Scientist: What is the target, and where does the binder sit on it?

Colleague: It is GDP-D-glucose phosphorylase 1 from Diprioninae. The site is mostly loops, drawn chiefly from a stretch near the N-terminus and two segments much further along the chain.

Scientist: The target sequence is: MSEISGITKVPTFRYEDKDFNLVVTTANGLKSRFDSFLTEKWQVARENGIFWVDLNIPKERTLPGNYGFLAQLHPDKGKKRRKLQVITSMLQPFDSREFNFTNLPNEEILFDVGNGDGNDIVAVNVSPSGKYHSLLIVERFKCLPQRATRHSIEKAVDLMLLSNSPYFRIIFNSSCAHASVNHLHWHLYYLKRDMPLESIKLNHLRGPVFMLKEFPAKGFCLKLSSFSDPNAIGDLVSWTYFIIDRLHKSEIPYSVCLTRAKENIGDNVYEDVRVYIWGRKPGTRVTNRFDFAPSVCEFFGHLIITSRQLYDELTEESVDKILNDLTSDSFSAVRDDVLGMDLNGKELIMAP

The starting design, a 93-residue minibinder, is: MKVVEKDGIEIRYEDATPDQVKAVRAFARIVVRIARRKGKNDVKVVVVQKGDGFELTYRLGDKVAIVSVRELKRGQLKQAAEALGLIPKKEES

Here is the predicted structure of the unmutated complex.
């Protein structure tokens, strides 16, 4: 047999600006070309035995109260996973001696989303935390540490707009925010639930920057609807990176969530995209003694819990206290920084 | 034929579902929002169901832009905003 015949090709998903979906709905069974491509490739990988752990979510509930937290019991999460890298600083460089994505087997790579050269790819997460859970790995061969770049934000926004699913989420945890690999990557997954942050009221801060104050995890939000063509997408990316760059300079760990958004709770039409950014106290996996290590999913309102006892005992009040404690100091520091910035004399006028 | 009007957007349809009407209204509003941000509050929009899609007619003063859509994607709304003089054309050569 020829080695050439055994090599798995990595397809390229090509797209143009005209492929972006500006309005999506919960009705209609027709997936976008992107959603079909991702979910089909993911399912083939599952059938080929690529995953180390099957997804197992025996229990879920919405916590009673005002915030609509979705708690899920994941008893098998973490049983088979890659060795955790110890990340102790926001400035910790990429280390080629640690596990990294330059060495992924081709069968773990679902497709290329760049030029076909393997630098911008979508790969499986071999230990998935949700249905179709995948990794977006951009600038892969530049060997960048787990700090978001402008290019990676551009790719994340592109993929969010290529999906016509209201349940598609793109999430990121920086160094010191419970990231287990210090090599630039984002997460993709589908969470088939209405989440409060899709429509929660936000408080205007300055220019296009909004505050998330009326939720336990305090943070900031940029909205695609705040910007006007021809540069609306580019401006969203620039302002997202502007906030993230300030977090880098202040050495504040952070999490980012991109989601479709709607005007009112219960709406079936999603006319906006929200980018949430939470600064937070540093987290380490070795110091978590409660089997509850909040990161981007939990800040978004999706509580992934591995202990049955904790799952049964969690209340909205206890989650509120934990998430406030993790985010409030960073929130105040970033808010004051944004208020004091010189915006070069240009600010966008916000429309409702 | 059914006719609804909300937020300055008139929609005429036969068998479109309430969610489809709401979705095309949200889509049509994008250009209206651009106009309002530029102080142009006199933009009018009529949306007519045509087969399995919609035709959107924007009027702003003496300018008219017509967009036919089956899917609610960005490119055709950018062309409408350009035709109404709300944003510059990217390529003028």
């Amino acid at each position: 047999m020829s080695e050439i015949s055994g090599i798995t090709k990595v397809p390229t998903f090509r797209y143009e600006d005209k492929d972006f979906n500006l309005v999506v709905t919960t009705a209609n069974g027709l997936k976008s070309r992107f959603d079909s491509f991702l979910t089909e490739k993911w399912q083939v990988a599952r059938e080929n035995g690529i995953f180390w752990v099957d997804l197992n979510i025996p229990k879920e509930r919405t916590l009673p109260g005002n915030y609509g937290f979705l708690a899920q019991l994941h008893p098998d999460k973490g049983k088979k996973r890659r060795k955790l890298q110890v990340i102790t600083s926001m400035l910790q460089p990429f280390d080629s001696r640690e596990f990294n994505f330059t060495n992924l087997p081709n069968e773990e790579i679902l497709f290329d989303v760049g030029n076909g050269d393997g630098n911008d790819i979508v790969a499986v997460n071999v230990s998935p935390s949700g249905k179709y859970h995948s990794l977006l790995i951009v600038e892969r061969f530049k060997c960048l540490p787990q700090r978001a770049t402008r290019h990676s934000i551009e790719k994340a926004v592109d993929l969010m707009l290529l999906s016509n699913s209201p349940y598609f989420r793109i999430i990121f945890n920086s160094s010191c925010a419970h990231a287990s690999v210090n090599h630039l990557h984002w997460h993709l997954y589908y969470l088939k639930r209405d989440m409060p942050l899709e429509s929660i009221k936000l408080n205007h801060l300055r220019g296009p920057v909004f505050m998330l104050k009326e939720f336990p995890a305090k943070g900031f939000c940029l909205k695609l609807s705040s910007f006007s063509d021809p540069n609306a997408i580019g401006d969203l990316v620039s302002w997202t990176y502007f906030i993230i760059d300030r977090l880098h300079k202040s050495e504040i760990p952070y999490s980012v969530c991109l989601t479709r958004a709607k005007e009112n709770i219960g709406d079936n039409v999603y006319e906006d995209v929200r980018v949430y950014i939470w600064g937070r106290k540093p987290g380490t996996r070795v110091t978590n003694r409660f089997d509850f290590a909040p990161s981007v999913c939990e800040f978004f309102g999706h509580l992934i819990i591995t202990s049955r006892q904790l799952y049964d005992e969690l209340t909205e009040e206890s989650v509120d206290k934990i998430l406030n404690d993790l985010t409030s100091d960073s929130f105040s520091a970033v808010r004051d920084d944004v208020l004091g910035m010189d915006l070069n004399g240009k600010e966008l006028i916000m429309a409702p | 034929m059914k006719v609804v009007e909300k937020d300055g957007i008139e929609i005429r349809y036969e068998d479109a579902t309430p969610d489809q009407v709401k979705a095309v209204r949200a889509f049509a509003r994008i250009v209206v929002r651009i106009a309002r941000r530029k102080g142009k509050n006199d933009v009018k929009v009529v949306v007519v169901q045509k087969g399995d899609g919609f035709e959107l007619t924007y009027r702003l003063g003496d300018k008219v832009a017509i967009v036919s859509v089956r899917e609610l994607k960005r490119g055709q709304l950018k062309q409408a905003a350009e035709a109404l003089g709300l944003i510059p054309k990217k390529e003028e050569s």

How are the edits judged?

Colleague: Each is compared with the current lead, the best design so far. All structures and effects come from computed predictions of the interface, and none is measured.

Scientist: What does A23E, in the binder's first helix, do?

Colleague: The predicted effect is negative. Alanine rests against the target's V269, whereas the glutamate variant cannot be placed reliably. A longer, charged side chain probably fits poorly against that nonpolar neighbour.

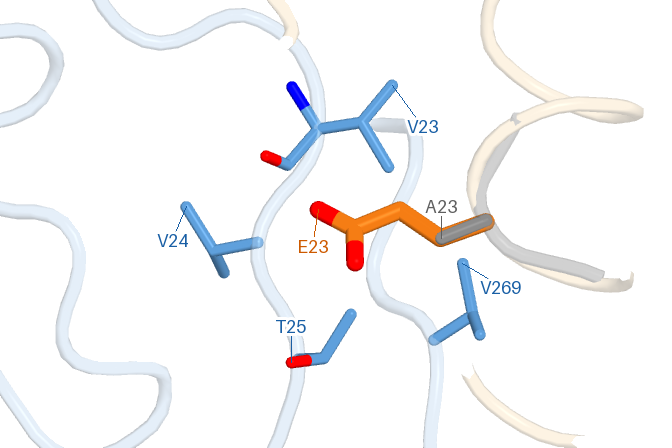
A23E, with the old side chain in gray, the new one in orange, and target residues V23, V24, T25 and V269 in blue. Dashes in these pictures mark polar contacts in a single prediction; a bond that most other predictions lack is treated as absent in the text.

Scientist: And A23I at the same spot?

Colleague: That is also expected to hurt. Alanine's contact with target V269 again gives way to an uncertain binding arrangement. Since charged and nonpolar replacements both fare worse, limited room is the likelier explanation.

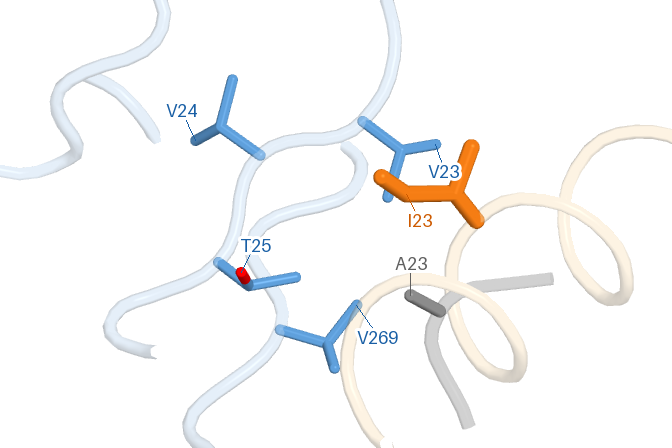
A23I beside target residues V23, V24, T25 and V269.

Scientist: What about I87K, in a loop near the binder's C-terminus?

Colleague: It is predicted to impair binding. Isoleucine lies against the target's D229 and P230, and with lysine no dependable pose emerges. Although lysine could in principle pair with the aspartate, nonpolar contact with the proline ring may matter more.

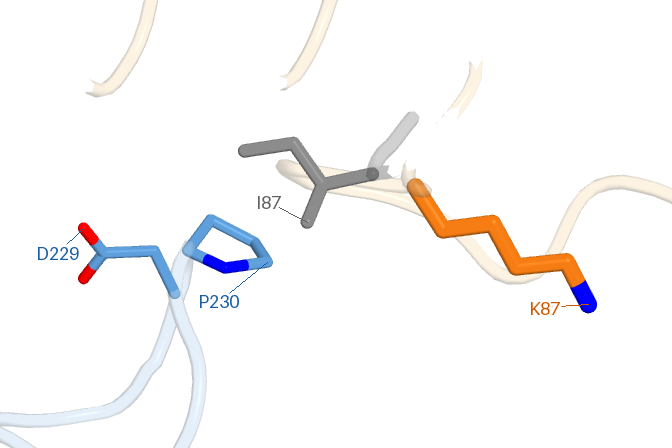
I87K with target residues D229 and P230.

Scientist: How does K22L in the first helix fare?

Colleague: It is a predicted loss, so the starting design remains the current lead. Lysine forms a salt bridge with target D267 and leans on V269. Leucine cannot supply that charge pair, and the binder's placement becomes uncertain, suggesting that this version of the interface relies on it.

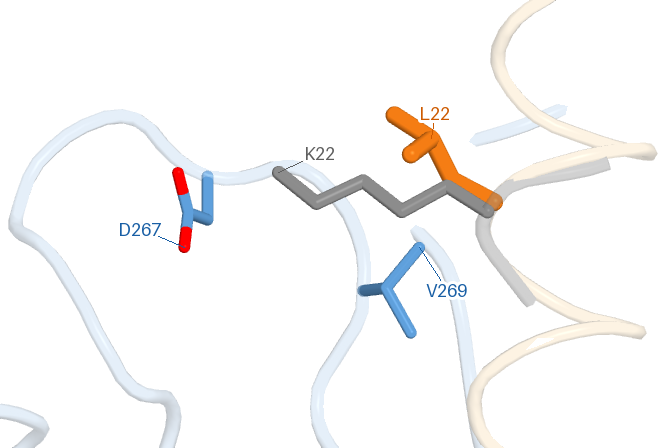
K22L with target residues D267 and V269.

Scientist: What comes of R29K, further along that helix?

Colleague: The predicted effect is positive, and the edit is carried forward. Arginine only grazes the target's E271, and lysine makes no lasting contact. Elsewhere, binder K78 gains a salt bridge with target D17. The benefit may be indirect, as the contacts at position 29 do not explain it.

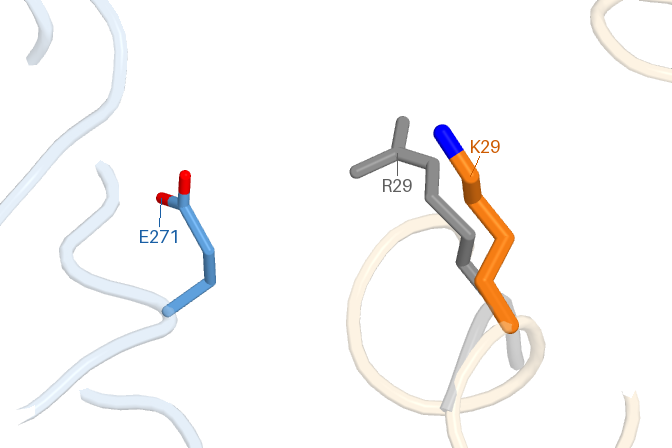
R29K near target residue E271.

Scientist: And A81L, in the binder's second helix?

Colleague: That is a large predicted gain, and it joins R29K in the current lead. Alanine has no consistent partner, while leucine reaches the target's D229. The first helix adds contacts too: binder F27 with target L22, binder R33 with target P352, and binder I34 with target S228. Leucine plausibly fills a gap and helps both helices settle.

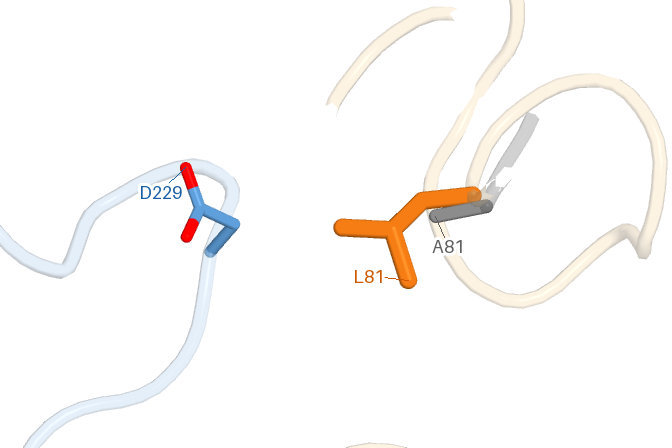
A81L beside target residue D229.

Scientist: What if that position takes lysine, L81K?

Colleague: It is predicted to diminish binding sharply, so leucine stays. Lysine still touches target D229 and even forms a salt bridge with it. However, binder R33 loses its hydrogen bond to the target's S225 backbone and its contact with P352, while binder I34 shifts from target S228 to D229. A charge pair apparently cannot replace the fit that leucine provides.

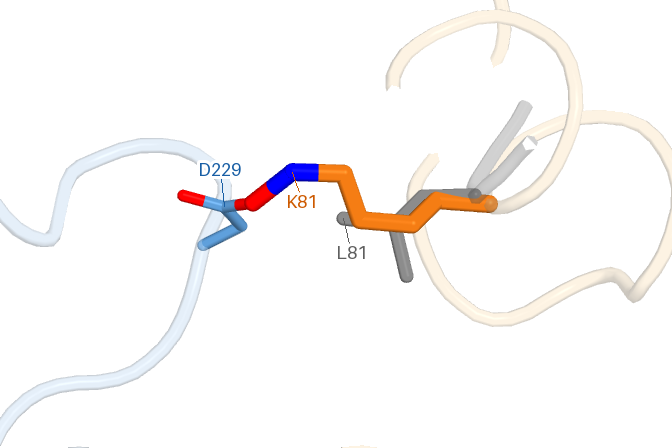
L81K beside target residue D229.

Scientist: How about K73Y, in the loop before the second helix?

Colleague: This round brings a large predicted loss. Lysine lies across the target's D19, F20 and N21. Tyrosine instead takes over the role of binder L72, making the backbone hydrogen bond with target L22 and touching V23. Binder L72 moves to target S32 and N164, and binder R33 loses its hydrogen bond to target S225. The loop seems to slip by one residue, perhaps because the ring favors the nonpolar patch.

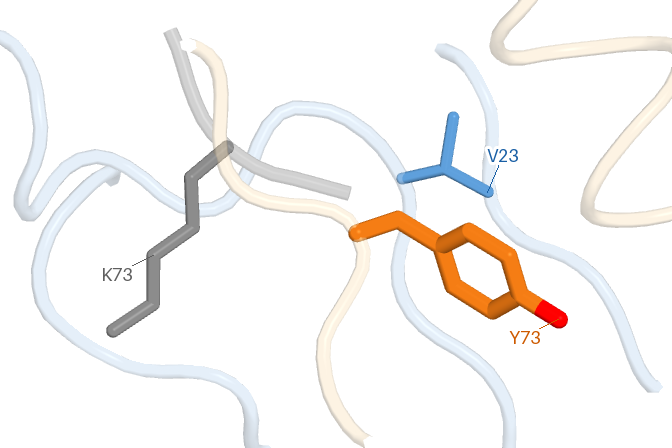
K73Y with target residue V23.

Scientist: What does F27W do in the first helix?

Colleague: It is expected to hurt. Phenylalanine meets both L22 and V23 of the target, while tryptophan keeps only V23. Binder L77 also leaves target L22 for D229, and binder R33 lets go of target S225. Despite some new contacts elsewhere, the bigger ring probably disturbs the nonpolar cluster.

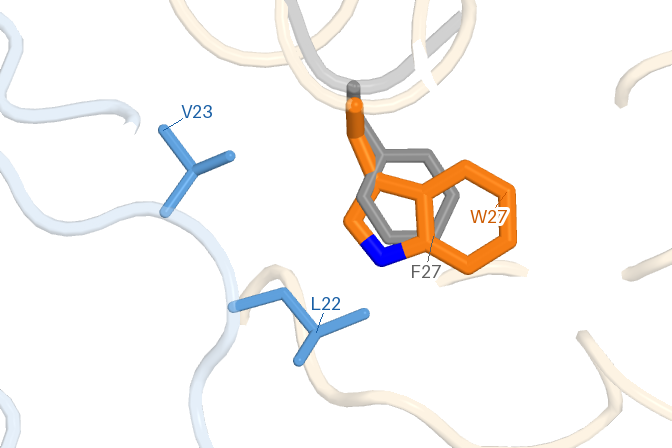
F27W with target residues L22 and V23.

Scientist: And L72F, in the loop before the second helix?

Colleague: It is predicted to improve binding and enters the current lead. Like leucine, phenylalanine makes a backbone hydrogen bond with target L22 and sits against V23. Its ring may cover the valine better, but the contacts don't establish why it helps: binder F27 actually loses target L22, and binder R33 loses target P352.

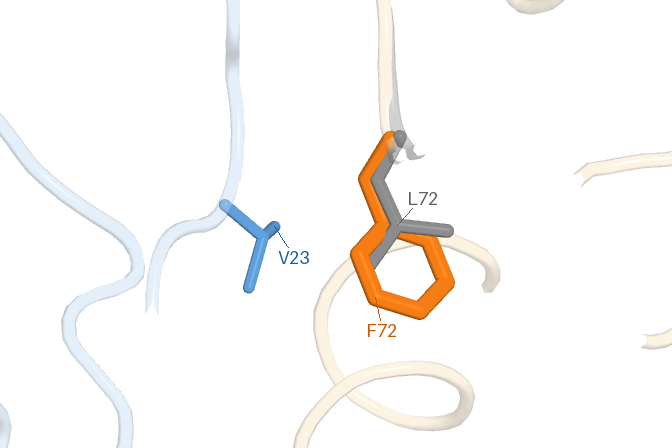
L72F beside target residue V23.

Scientist: What happens with G75A, early in the second helix?

Colleague: The predicted effect is neutral, and glycine is kept. Glycine's backbone hydrogen bond with target K18 is replaced by alanine nestling against the same residue. The two interactions may be worth about the same.

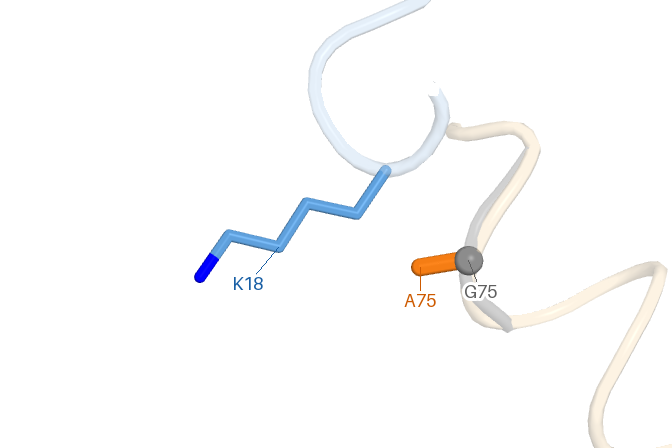
G75A beside target residue K18.

Scientist: How does K22L fare when made in the current lead?

Colleague: Predicted binding is essentially unchanged, and lysine stays. The salt bridge with target D267 disappears, and leucine only brushes V269. The same edit is a predicted loss in the starting design, so the edits adopted since may have made the interface less dependent on this pair.

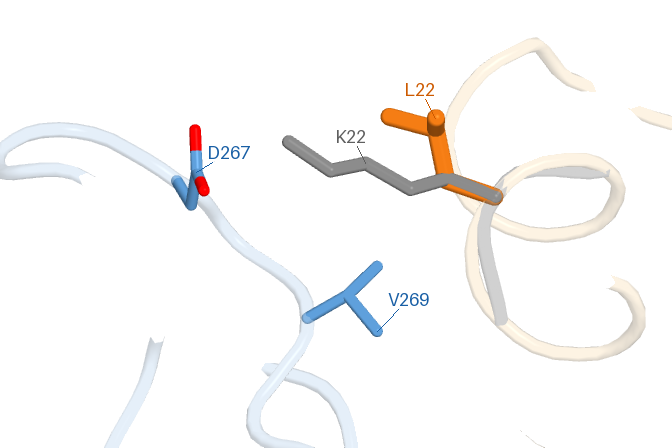
K22L near target residues D267 and V269.

Scientist: What about R37Y in the first helix?

Colleague: It is expected neither to help nor to hurt, so arginine remains. Arginine makes hydrogen bonds to the target's S228 and the backbone of S225 and F227, whereas tyrosine rests on S228 and D229. Binder I34 and K38 pick up target P230, but other contacts go, including the salt bridge from binder R74 to target D229. New packing seems to offset the lost polar bonds.

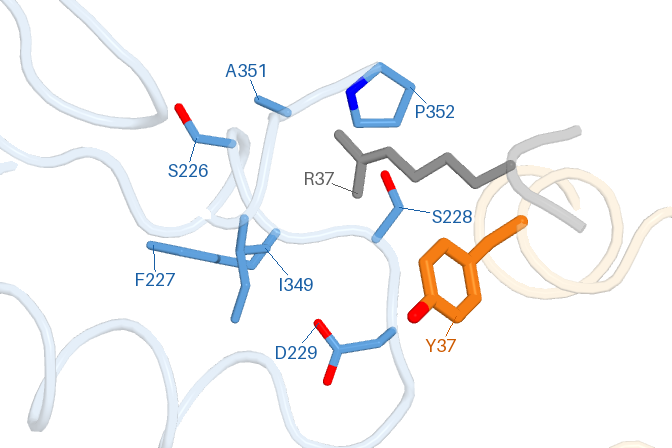
R37Y among target residues S226, F227, S228, D229, I349, A351 and P352.

Scientist: What does L81R do in the second helix?

Colleague: The predicted effect is strongly negative. Arginine keeps leucine's contact with target D229 and adds P230, yet binder R33 and I34 lose their packing against target S225 and S228, respectively. Binder R37 trades its hydrogen bond to the target's S225 backbone for one to M350. As with lysine, a long, charged side chain here appears to unseat the neighbouring helix.

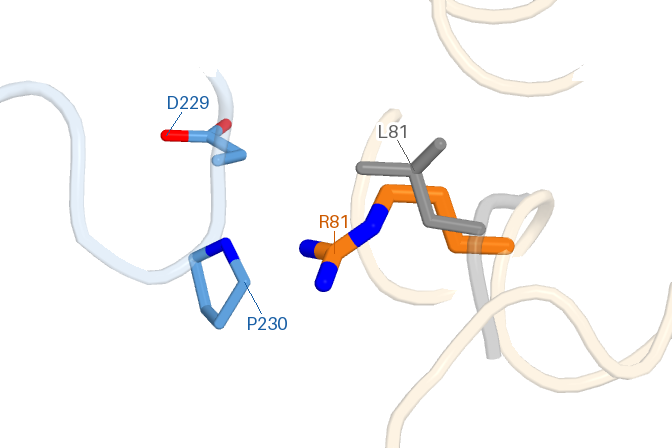
L81R with target residues D229 and P230.

Scientist: And I87W, in the C-terminal loop?

Colleague: Little change is predicted, and isoleucine is retained. Isoleucine touches target P230, while tryptophan spans P230 and D229. Binder I34 and L77 gain target D229, and binder P88 gains P230, but binder L81 loses D229 and binder K78 loses its salt bridge to target D17. These exchanges probably cancel out.

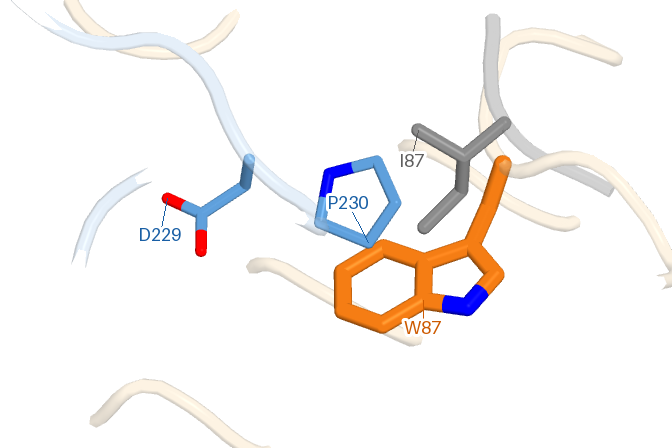
I87W with target residues D229 and P230.

Scientist: Which design comes out best overall?

Colleague: The one carrying R29K, A81L and L72F, a large predicted gain over the start with a confidently modelled interface. Its sequence is: MKVVEKDGIEIRYEDATPDQVKAVRAFAKIVVRIARRKGKNDVKVVVVQKGDGFELTYRLGDKVAIVSVREFKRGQLKQALEALGLIPKKEES

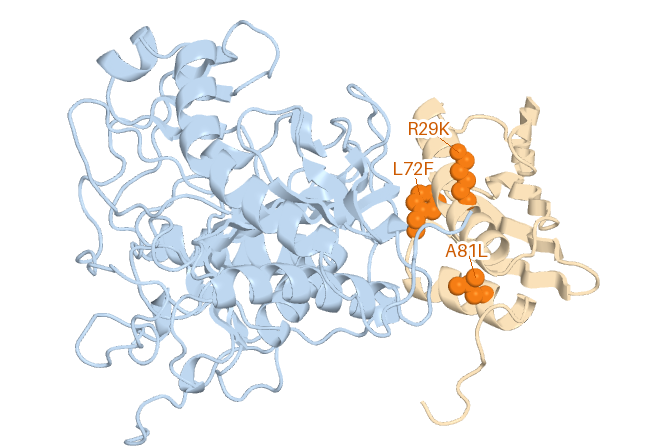
The whole final complex, with the target in pale blue, the binder in pale orange, and the side chains changed by R29K, A81L and L72F as orange spheres.

Scientist: So what does this target want from a binder?

Colleague: The predictions favor nonpolar cover for the target's L22 and V23, supplied by binder A26, F27, I30, F72 and L77. Alongside it, binder F72, R74 and G75 form backbone hydrogen bonds with target L22, F20 and K18, respectively. Positive charges suit particular places: binder R74 pairs with target D17 and D229, binder K78 with D17, and binder K22 with D267, though that pair looks dispensable in the best design. Binder R33 and R37 hold the target's S225 to S228 stretch, with tyrosine an even trade at 37.

On the binder, the predictions also favor a small residue at 23, leucine at 81, phenylalanine at 27 and 72, lysine at 29 and 73, and a nonpolar side chain at 87. They argue against extra bulk at 23 or 27, tyrosine at 73, lysine at 87, and lysine or arginine at 81, even with the target's acidic D229 within reach.